# Mutations in a minibinder against a Methanomethylovorans FMN-binding protein

The starting design is a 90-residue minibinder that rests its β-sheet against a pyridoxamine 5'-phosphate oxidase-related, FMN-binding protein from Methanomethylovorans. All structures and effects on binding come from computational prediction, not from measurement.

Target sequence: MVKMTQEIMDTISKQNPVPVATSSADGTPNVALVGFLKVMDPETIMISDNFFLKTEENLKHNPKVAFVVYDGYTRKCFQIKGSVKMITDGKLFDEMKQWVDSAKPNMPKKAAVVVHVEEVYDSMPGPHAGEKIF

Starting design: GNADDIRMMILDYDDKKNLLAVSLVIDVKGDEYEAYFYIDIEGKVLKAAYIDKNGEAIEDESEISDELAELIEEGVQLAHQALLELVKNQ

Predicted complex (target, then binder):
């Protein structure tokens, strides 16, 4: 079980946009810039699918993401990997819509992309570089 | 228009459908406007969302000044050209 520390969650919350990696079923990578990504709790990240194209197709067939966040003030850098559920109705979808509407009008809000965090790595150069935290 | 007044960001690209997701930040005399859209190989804009300087939705074309409209059109042309280059190079 992975529970992100406050430091990791704070680092994620400071970055906008976040480059998010996905891959096709045959392993071809894609990176998209994600403007709506937030920490829901220590195990869960919410992304709003507003304008995904290849990313959306990849997640339908290979529901895995990875992304890196970096804070130049704290000099912290983390890589996060997780599995995805794409949700188009119900409570989490409604919560995504309310969150996005409160921040920016007229976004398409096609799906709530719910990330279950599975792995976190320290990606900053130094004595802990490349170490898996969880 | 003036290219320095437009910042474009490519959000995602579908190389099978030749479709590009784009955002623009447009400066009109110090006021920032935003546009989000898909664009296709023919230069057609799809699913556009426009946001005014106050962060409010632009729902009516009468809310778009001639100056803003000109810069949006320039940004659309930049996005279309970017897509054509991506298609040419794949």
């Amino acid at each position: 079980m992975v529970k992100m520390t406050q430091e990791i969650m704070d680092t994620i919350s400071k970055q906008n946009p976040v480059p998010v990696a996905t891959s096709s079923a045959d392993g071809t990578p894609n990176v998209a810039l994600v403007g709506f990504l937030k920490v829901m709790d220590p195990e869960t990240i919410m992304i709003s699918d507003n304008f995904f194209l290849k990313t959306e197709e990849n997640l339908k067939h290979n529901p895995k993401v990875a992304f890196v966040v970096y804070d130049g003030y704290t000099r912290k850098c983390f890589q996060i990997k997780g599995s995805v559920k794409m949700i188009t109705d119900g409570k989490l979808f409604d919560e995504m819509k309310q969150w996005v509407d409160s921040a920016k009008p007229n976004m398409p809000k096609k799906a709530a992309v719910v990330v279950h965090v599975e792995e976190v790595y320290d990606s900053m150069p130094g004595p802990h570089a490349g170490e898996k935290i969880f | 228009g003036n290219a320095d007044d437009i910042r474009m960001m490519i959000l995602d690209y579908d190389d099978k459908k030749n479709l590009l997701a784009v955002s623009l930040v447009i400066d009109v005399k110090g006021d920032e406007y935003e546009a989000y859209f898909y664009i296709d190989i023919e230069g057609k804009v799809l699913k556009a969302a426009y946001i005014d300087k106050n962060g409010e939705a632009i729902e009516d074309e009468s809310e778009i000044s001639d100056e803003l409209a000109e810069l949006i059109e320039e940004g659309v042309q930049l996005a279309h050209q970017a897509l054509l280059e991506l298609v040419k190079n794949q």

On the binder's first strand, L11 pairs backbone to backbone with target L33, and D12 hydrogen-bonds to target N30 and T55. The following loop lies beside target K54. The sheet's face covers target F51 and L53, while its third and fourth strands meet the target loop from K104 to M107.

Each design is made from the best so far, called the working design, and compared with it. All mutations are in the binder.

## L11K/L20F

L11 makes the backbone pairing with target L33, and L20, on the second strand, grazes target L53. The calculation disfavors the pair. No reliable binding arrangement emerges, so contacts cannot show which mutation is responsible.

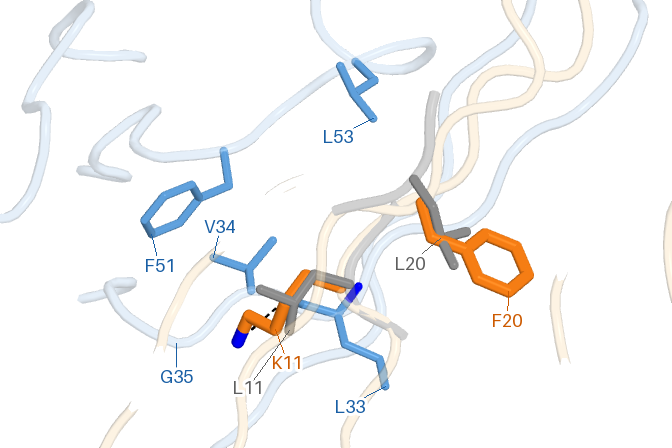
L11K/L20F near target L33, F51 and L53, with old side chains in gray, new ones in orange and target residues in blue. Throughout, dashed lines are the polar contacts of just the one model drawn; only those that persist from model to model count as bonds in the text.

## K16D/K47V

Loop residue K16 holds its positive charge close to target K54, while K47, on the fourth strand, brushes target F51. The modelled interaction gets much stronger, and this becomes the working design. Binder D16 and D14 both gain salt bridges to target K54, and binder A21 now meets target L53. V47 shows no consistent contact here. Turning repulsion into attraction probably helps, although neither mutation is tested alone.

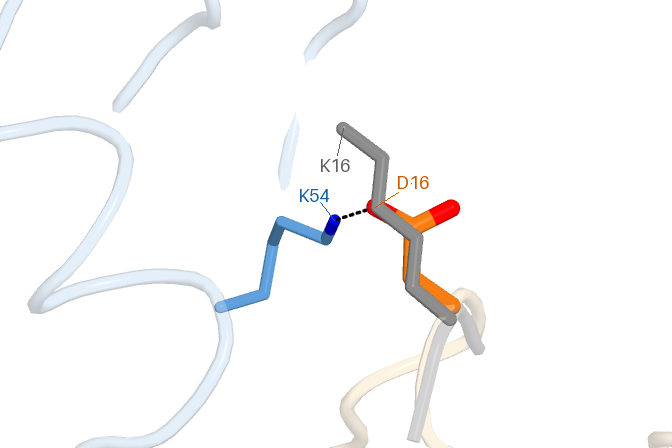
K16D beside target K54.

## Y38I/A49S

In the working design, third-strand Y38 lies against target F51 and L53 and hydrogen-bonds to the target N50 backbone. Fourth-strand A49 touches target N106. The calculation favors this design, and both mutations are carried forward. I38 keeps the hydrophobic contacts, and S49 adds a hydrogen bond to the target N106 backbone. Either the more compact packing or the new bond could contribute.

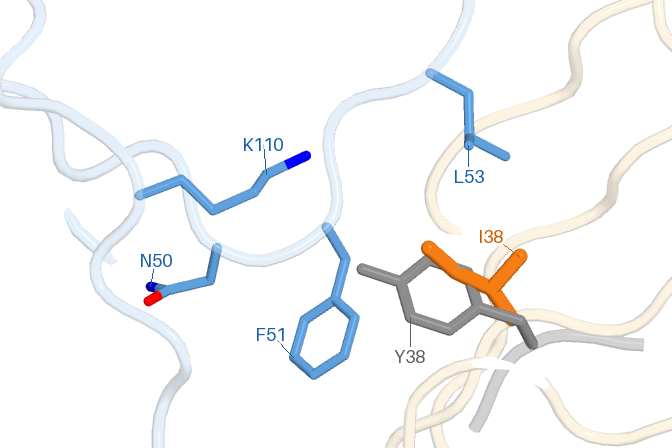
Y38I with target N50, F51, L53 and K110.

## D12L/K17H

D12 hydrogen-bonds to target N30, T55 and the backbone from L53 to T55, whereas loop residue K17 has no lasting contact. The modelled interaction gets much weaker. The binder cannot be placed with confidence, plausibly because a leucine side chain cannot accept those hydrogen bonds.

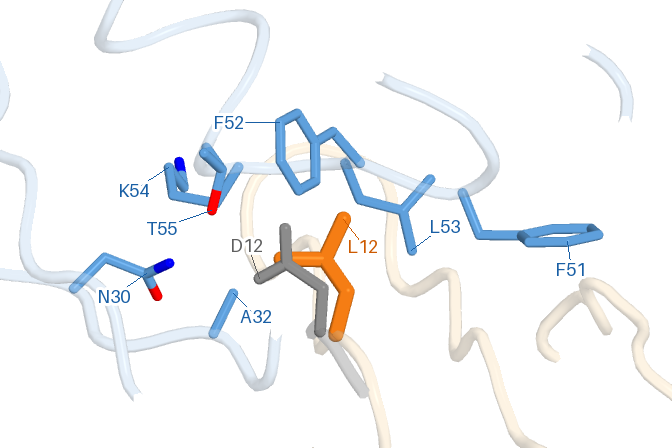
D12L laid onto the earlier design's pose, with target N30, A32 and L53 to T55.

## I38S/S49T

I38 rests on target F51 and L53, and S49 bonds to the target N106 backbone. The modelled interaction is about unchanged, so the working design stays. S38 only skims target F51, but T49 keeps the bond and reaches target M107, and binder V47 meets target P108. These gains may offset the lost packing.

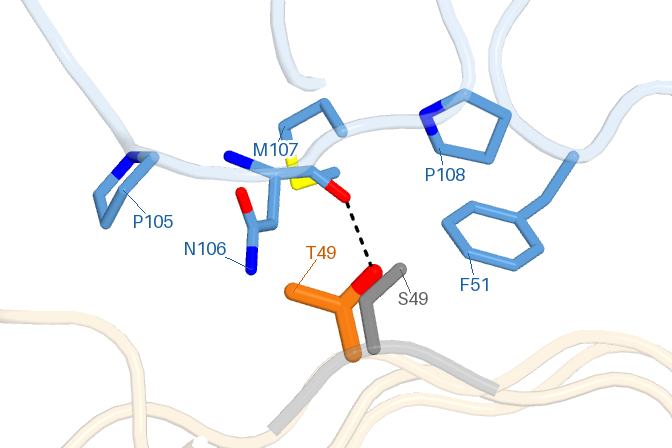
S49T with target F51 and P105 to P108.

## E34P/I38M

On the third strand, E34 forms a salt bridge with target K104, and I38 contacts target F51 and L53. This design is disfavored by the calculation. M38 retains the packing and binder V47 reaches target P108, but P34 has no stable partner. Loss of the salt bridge, or proline's poor fit in a strand, is a likely cause.

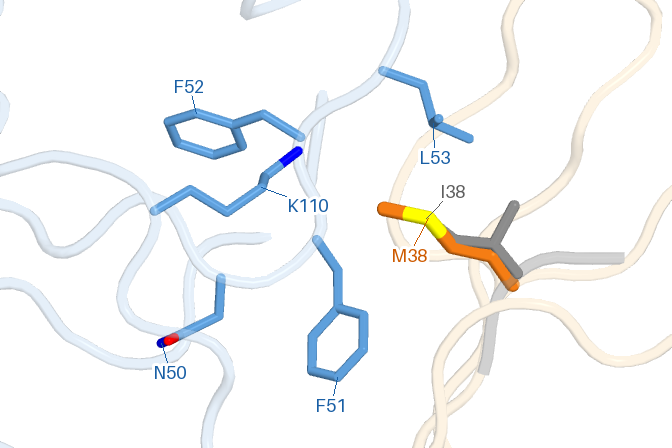
I38M with target N50 to L53 and K110.

## D15E/G55V

Both positions lie in loops, where D15 pairs with the charge of target K54 and G55 lightly touches target P105. The calculation shows no clear preference, and neither mutation is kept. E15 retains only a faint contact with target K54, while V55 grazes target A103 to P105. The neighboring binder aspartates may make this salt bridge dispensable.

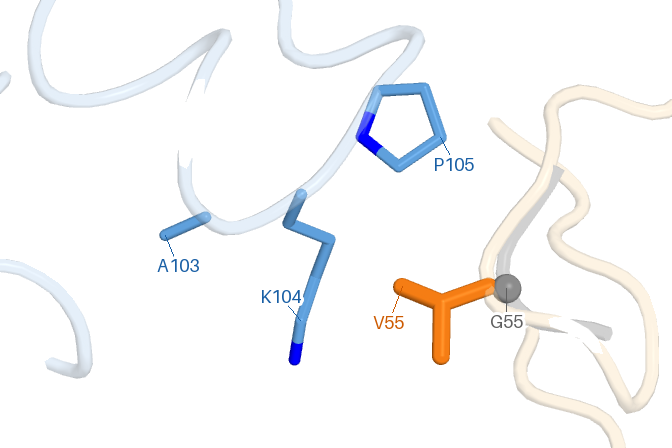
G55V beside target A103, K104 and P105.

## V25T/S49A

Second-strand V25 makes no regular target contact, and S49 hydrogen-bonds to the target N106 backbone. The modelled interaction holds about level, leaving the working design in place. T25 also lacks a partner, and A49 touches target N106 without the bond. That bond therefore seems to add little, which points to Y38I as the likelier source of the earlier gain.

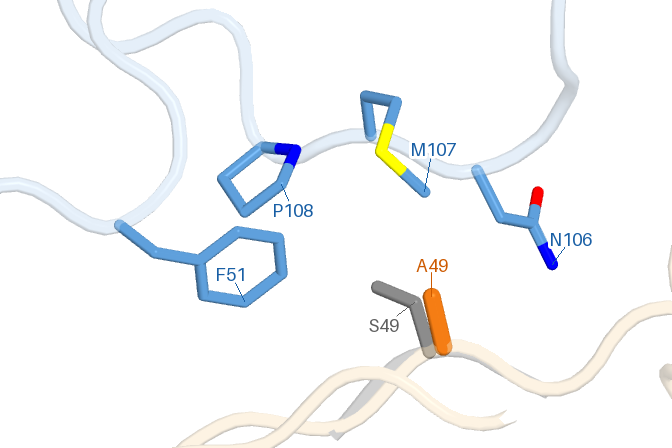
S49A with target F51 and N106 to P108.

## D12M/D14V

D12 sits in the hydrogen-bond network around target N30 and T55, and D14, on the same strand, forms a salt bridge with target K54. The calculation strongly disfavors the pair and finds no dependable placement. Removing both carboxylates probably strips this polar patch of its partners, though their shares cannot be separated.

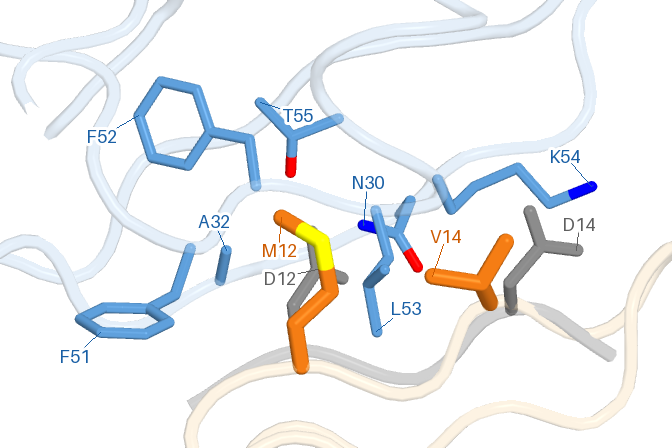
D12M/D14V laid onto the earlier design's pose, with target N30, A32 and L53 to T55.

## L11F/E56Q

L11 pairs with the backbone of target L33, and loop residue E56 just reaches target P105. The modelled interaction becomes far weaker. Yet F11 keeps the backbone bond and adds packing against target L33, and Q56 still brushes target P105. The contacts do not explain the loss.

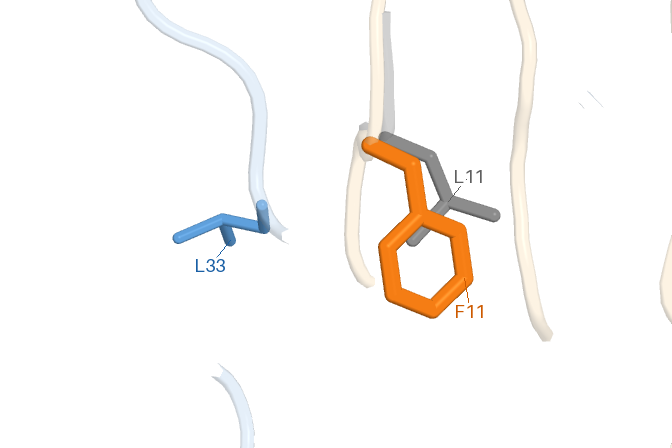
L11F beside target L33.

## Y36F/Y50L

Third-strand Y36 lies against target F51, K104 and M107 and hydrogen-bonds to that lysine. Fourth-strand Y50 grazes target N106. The calculation is essentially indifferent, and the mutations are not adopted. F36 preserves the packing without the bond, and L50 makes no persistent contact. The ring at position 36 appears to matter more than its hydroxyl.

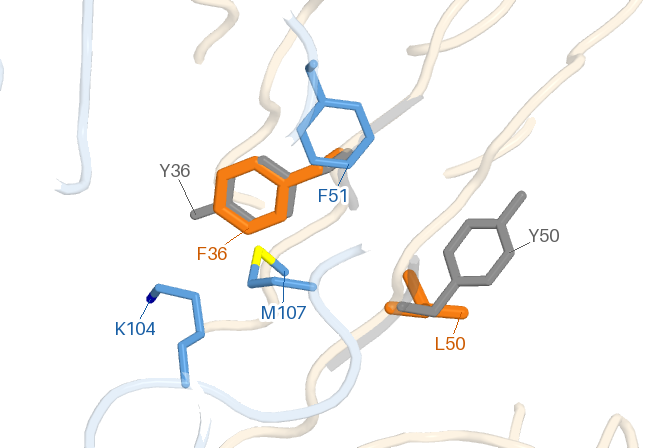
Y36F/Y50L with target F51, K104 and M107.

## D12S/I38A

D12 bonds to target N30, T55 and the nearby backbone, while I38 covers target F51 and L53. The design is heavily disfavored by the calculation, and its position on the target is uncertain. Because a small residue at 38 is tolerated in I38S/S49T, suspicion falls on D12S. Serine is polar, but probably lacks the reach and charge to replace aspartate.

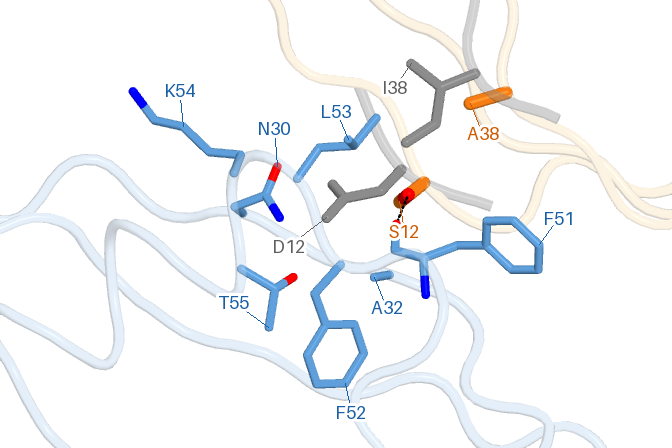
D12S/I38A with target N30, A32 and F51 to T55.

## A21L/S49N

Second-strand A21 sits against target F51 and L53, and S49 bonds to target N106. The modelled interaction weakens sharply. No convincing complex is predicted. Leucine may overfill the space that alanine occupies, although asparagine could also disturb the fit against the target loop.

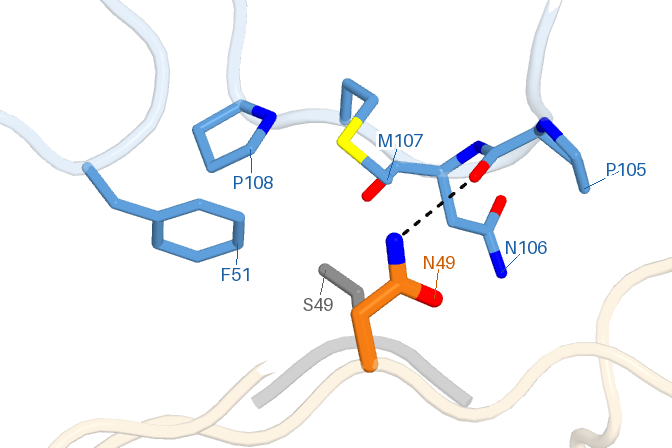
S49N with target F51 and P105 to P108.

## L11M/S49F

L11 and S49 hydrogen-bond to the target backbone at L33 and N106, respectively. The calculation disfavors this design by a wide margin. M11 keeps its bond and touches target F51. F49 loses its bond and spreads over target N106 to P108, while binder I51 and A57 lose their packing with target P105. The large ring may displace that loop, but L11M could share responsibility.

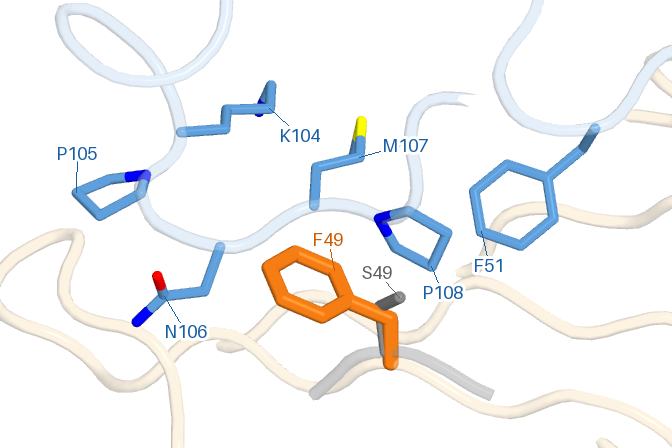
S49F with target F51 and K104 to P108.

## D16Q/V47W

D16 forms a salt bridge with target K54, and V47, in this comparison, rests on target F51. The modelled interaction gets weaker. Q16 only grazes target K54, and binder D14 loses its salt bridge too. W47 contacts target F51 and P108, and target F51 gains binder L11 but loses binder A21 and I38. Both reduced charge and crowding are plausible causes.

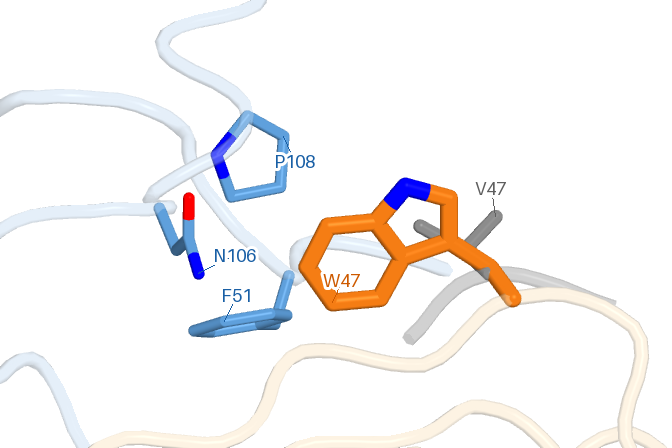
V47W with target F51, N106 and P108.

## A21W/F37M

A21 faces target F51 and L53, while third-strand F37 has only a glancing contact with target F51. The pair is strongly disfavored by the calculation, which yields no trustworthy bound structure. Together with A21L/S49N, this suggests little room at position 21, though neither design isolates it.

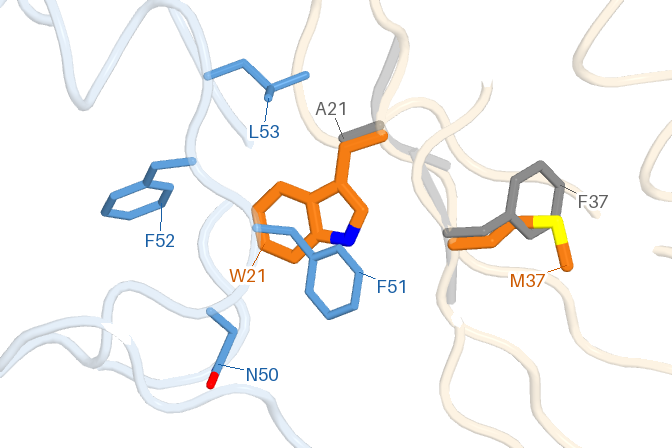
A21W/F37M with target N50 to L53.

## S49A/E67D

S49 bonds to the target N106 backbone, and E67, in the binder's helix, has no sustained target contact. The modelled interaction is much the same, and the working design stands. A49 still touches target N106, and D67 gains no partner. Again, the serine hydroxyl seems optional.

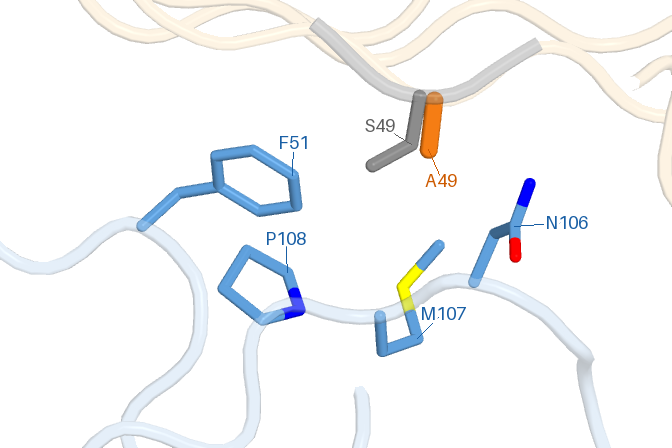
S49A beside target F51, N106, M107 and P108.

## D60S/E74D

Neither loop residue D60 nor helix residue E74 consistently touches the target. The calculation rates the design about equal, and it is not carried forward. The new residues form no lasting contacts either, as expected for positions outside the interface.

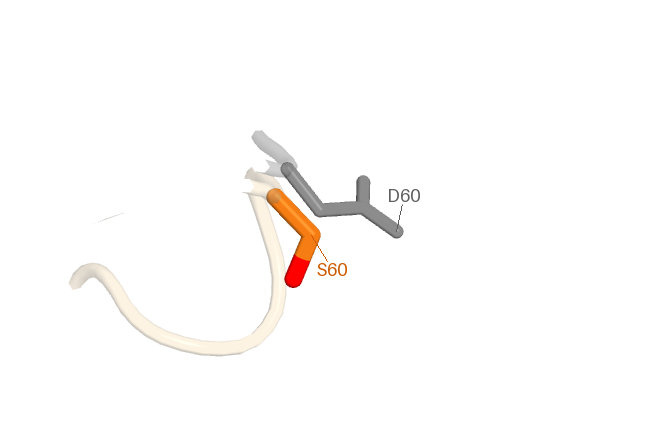
D60S, with no target residue close enough to be drawn.

## M9F/Y36E

First-strand M9 lies against target L33, and Y36 contacts target F51, K104 and M107. The modelled interaction weakens. F9 loses hold of target L33. E36 still touches target F51 and forms a salt bridge with target K104, but gives up target M107. Binder S49 and I51 lose packing with target N106 and K104, respectively, although binder V47 gains target P108. The new charge pair apparently cannot make up for the lost packing.

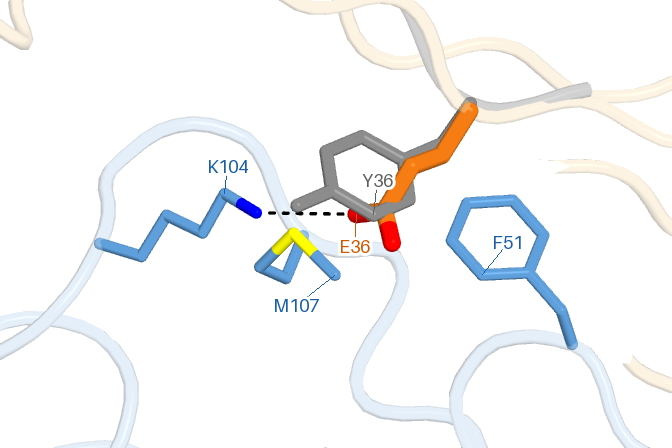
Y36E with target F51, K104 and M107.

## The final design: K16D/Y38I/K47V/A49S

The best design overall combines K16D/K47V with Y38I/A49S. The calculation strongly favors it over the start and predicts its interface with confidence.

Final sequence: GNADDIRMMILDYDDDKNLLAVSLVIDVKGDEYEAYFIIDIEGKVLVASYIDKNGEAIEDESEISDELAELIEEGVQLAHQALLELVKNQ

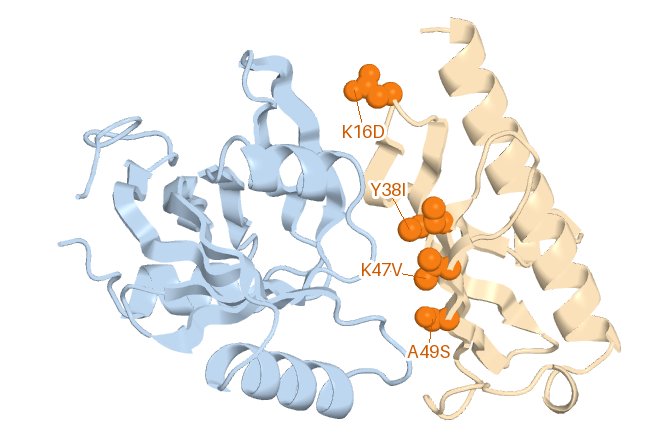
The whole final complex, with the target in pale blue, the binder in pale orange and the side chains that differ from the start as orange spheres.

## What the target wants from a binder

The predictions favor a first strand that pairs with target L33 and keeps binder M9, L11 and D12. The aspartate suits the hydrogen-bond donors around target N30 and T55, and every design replacing it is strongly disfavored, although each carries a second mutation. Near target K54, the predictions favor acidic residues at binder positions 14 to 16, with some latitude at 15.

Over target F51 and L53, the preferred binder surface is compact and hydrophobic, built from L19, A21, I38 and V47. Along the target loop from K104 to M107, the predictions favor binder E34, tyrosine or phenylalanine at 36, and a small residue at 49, with binder I51 and A57 resting on target P105. The hydroxyls at 36 and 49 appear dispensable.

The paired mutations suggest avoiding positive charge beside target K54, proline at binder position 34, replacement of binder L11 or D12, and bulky side chains at binder positions 21, 47 and 49.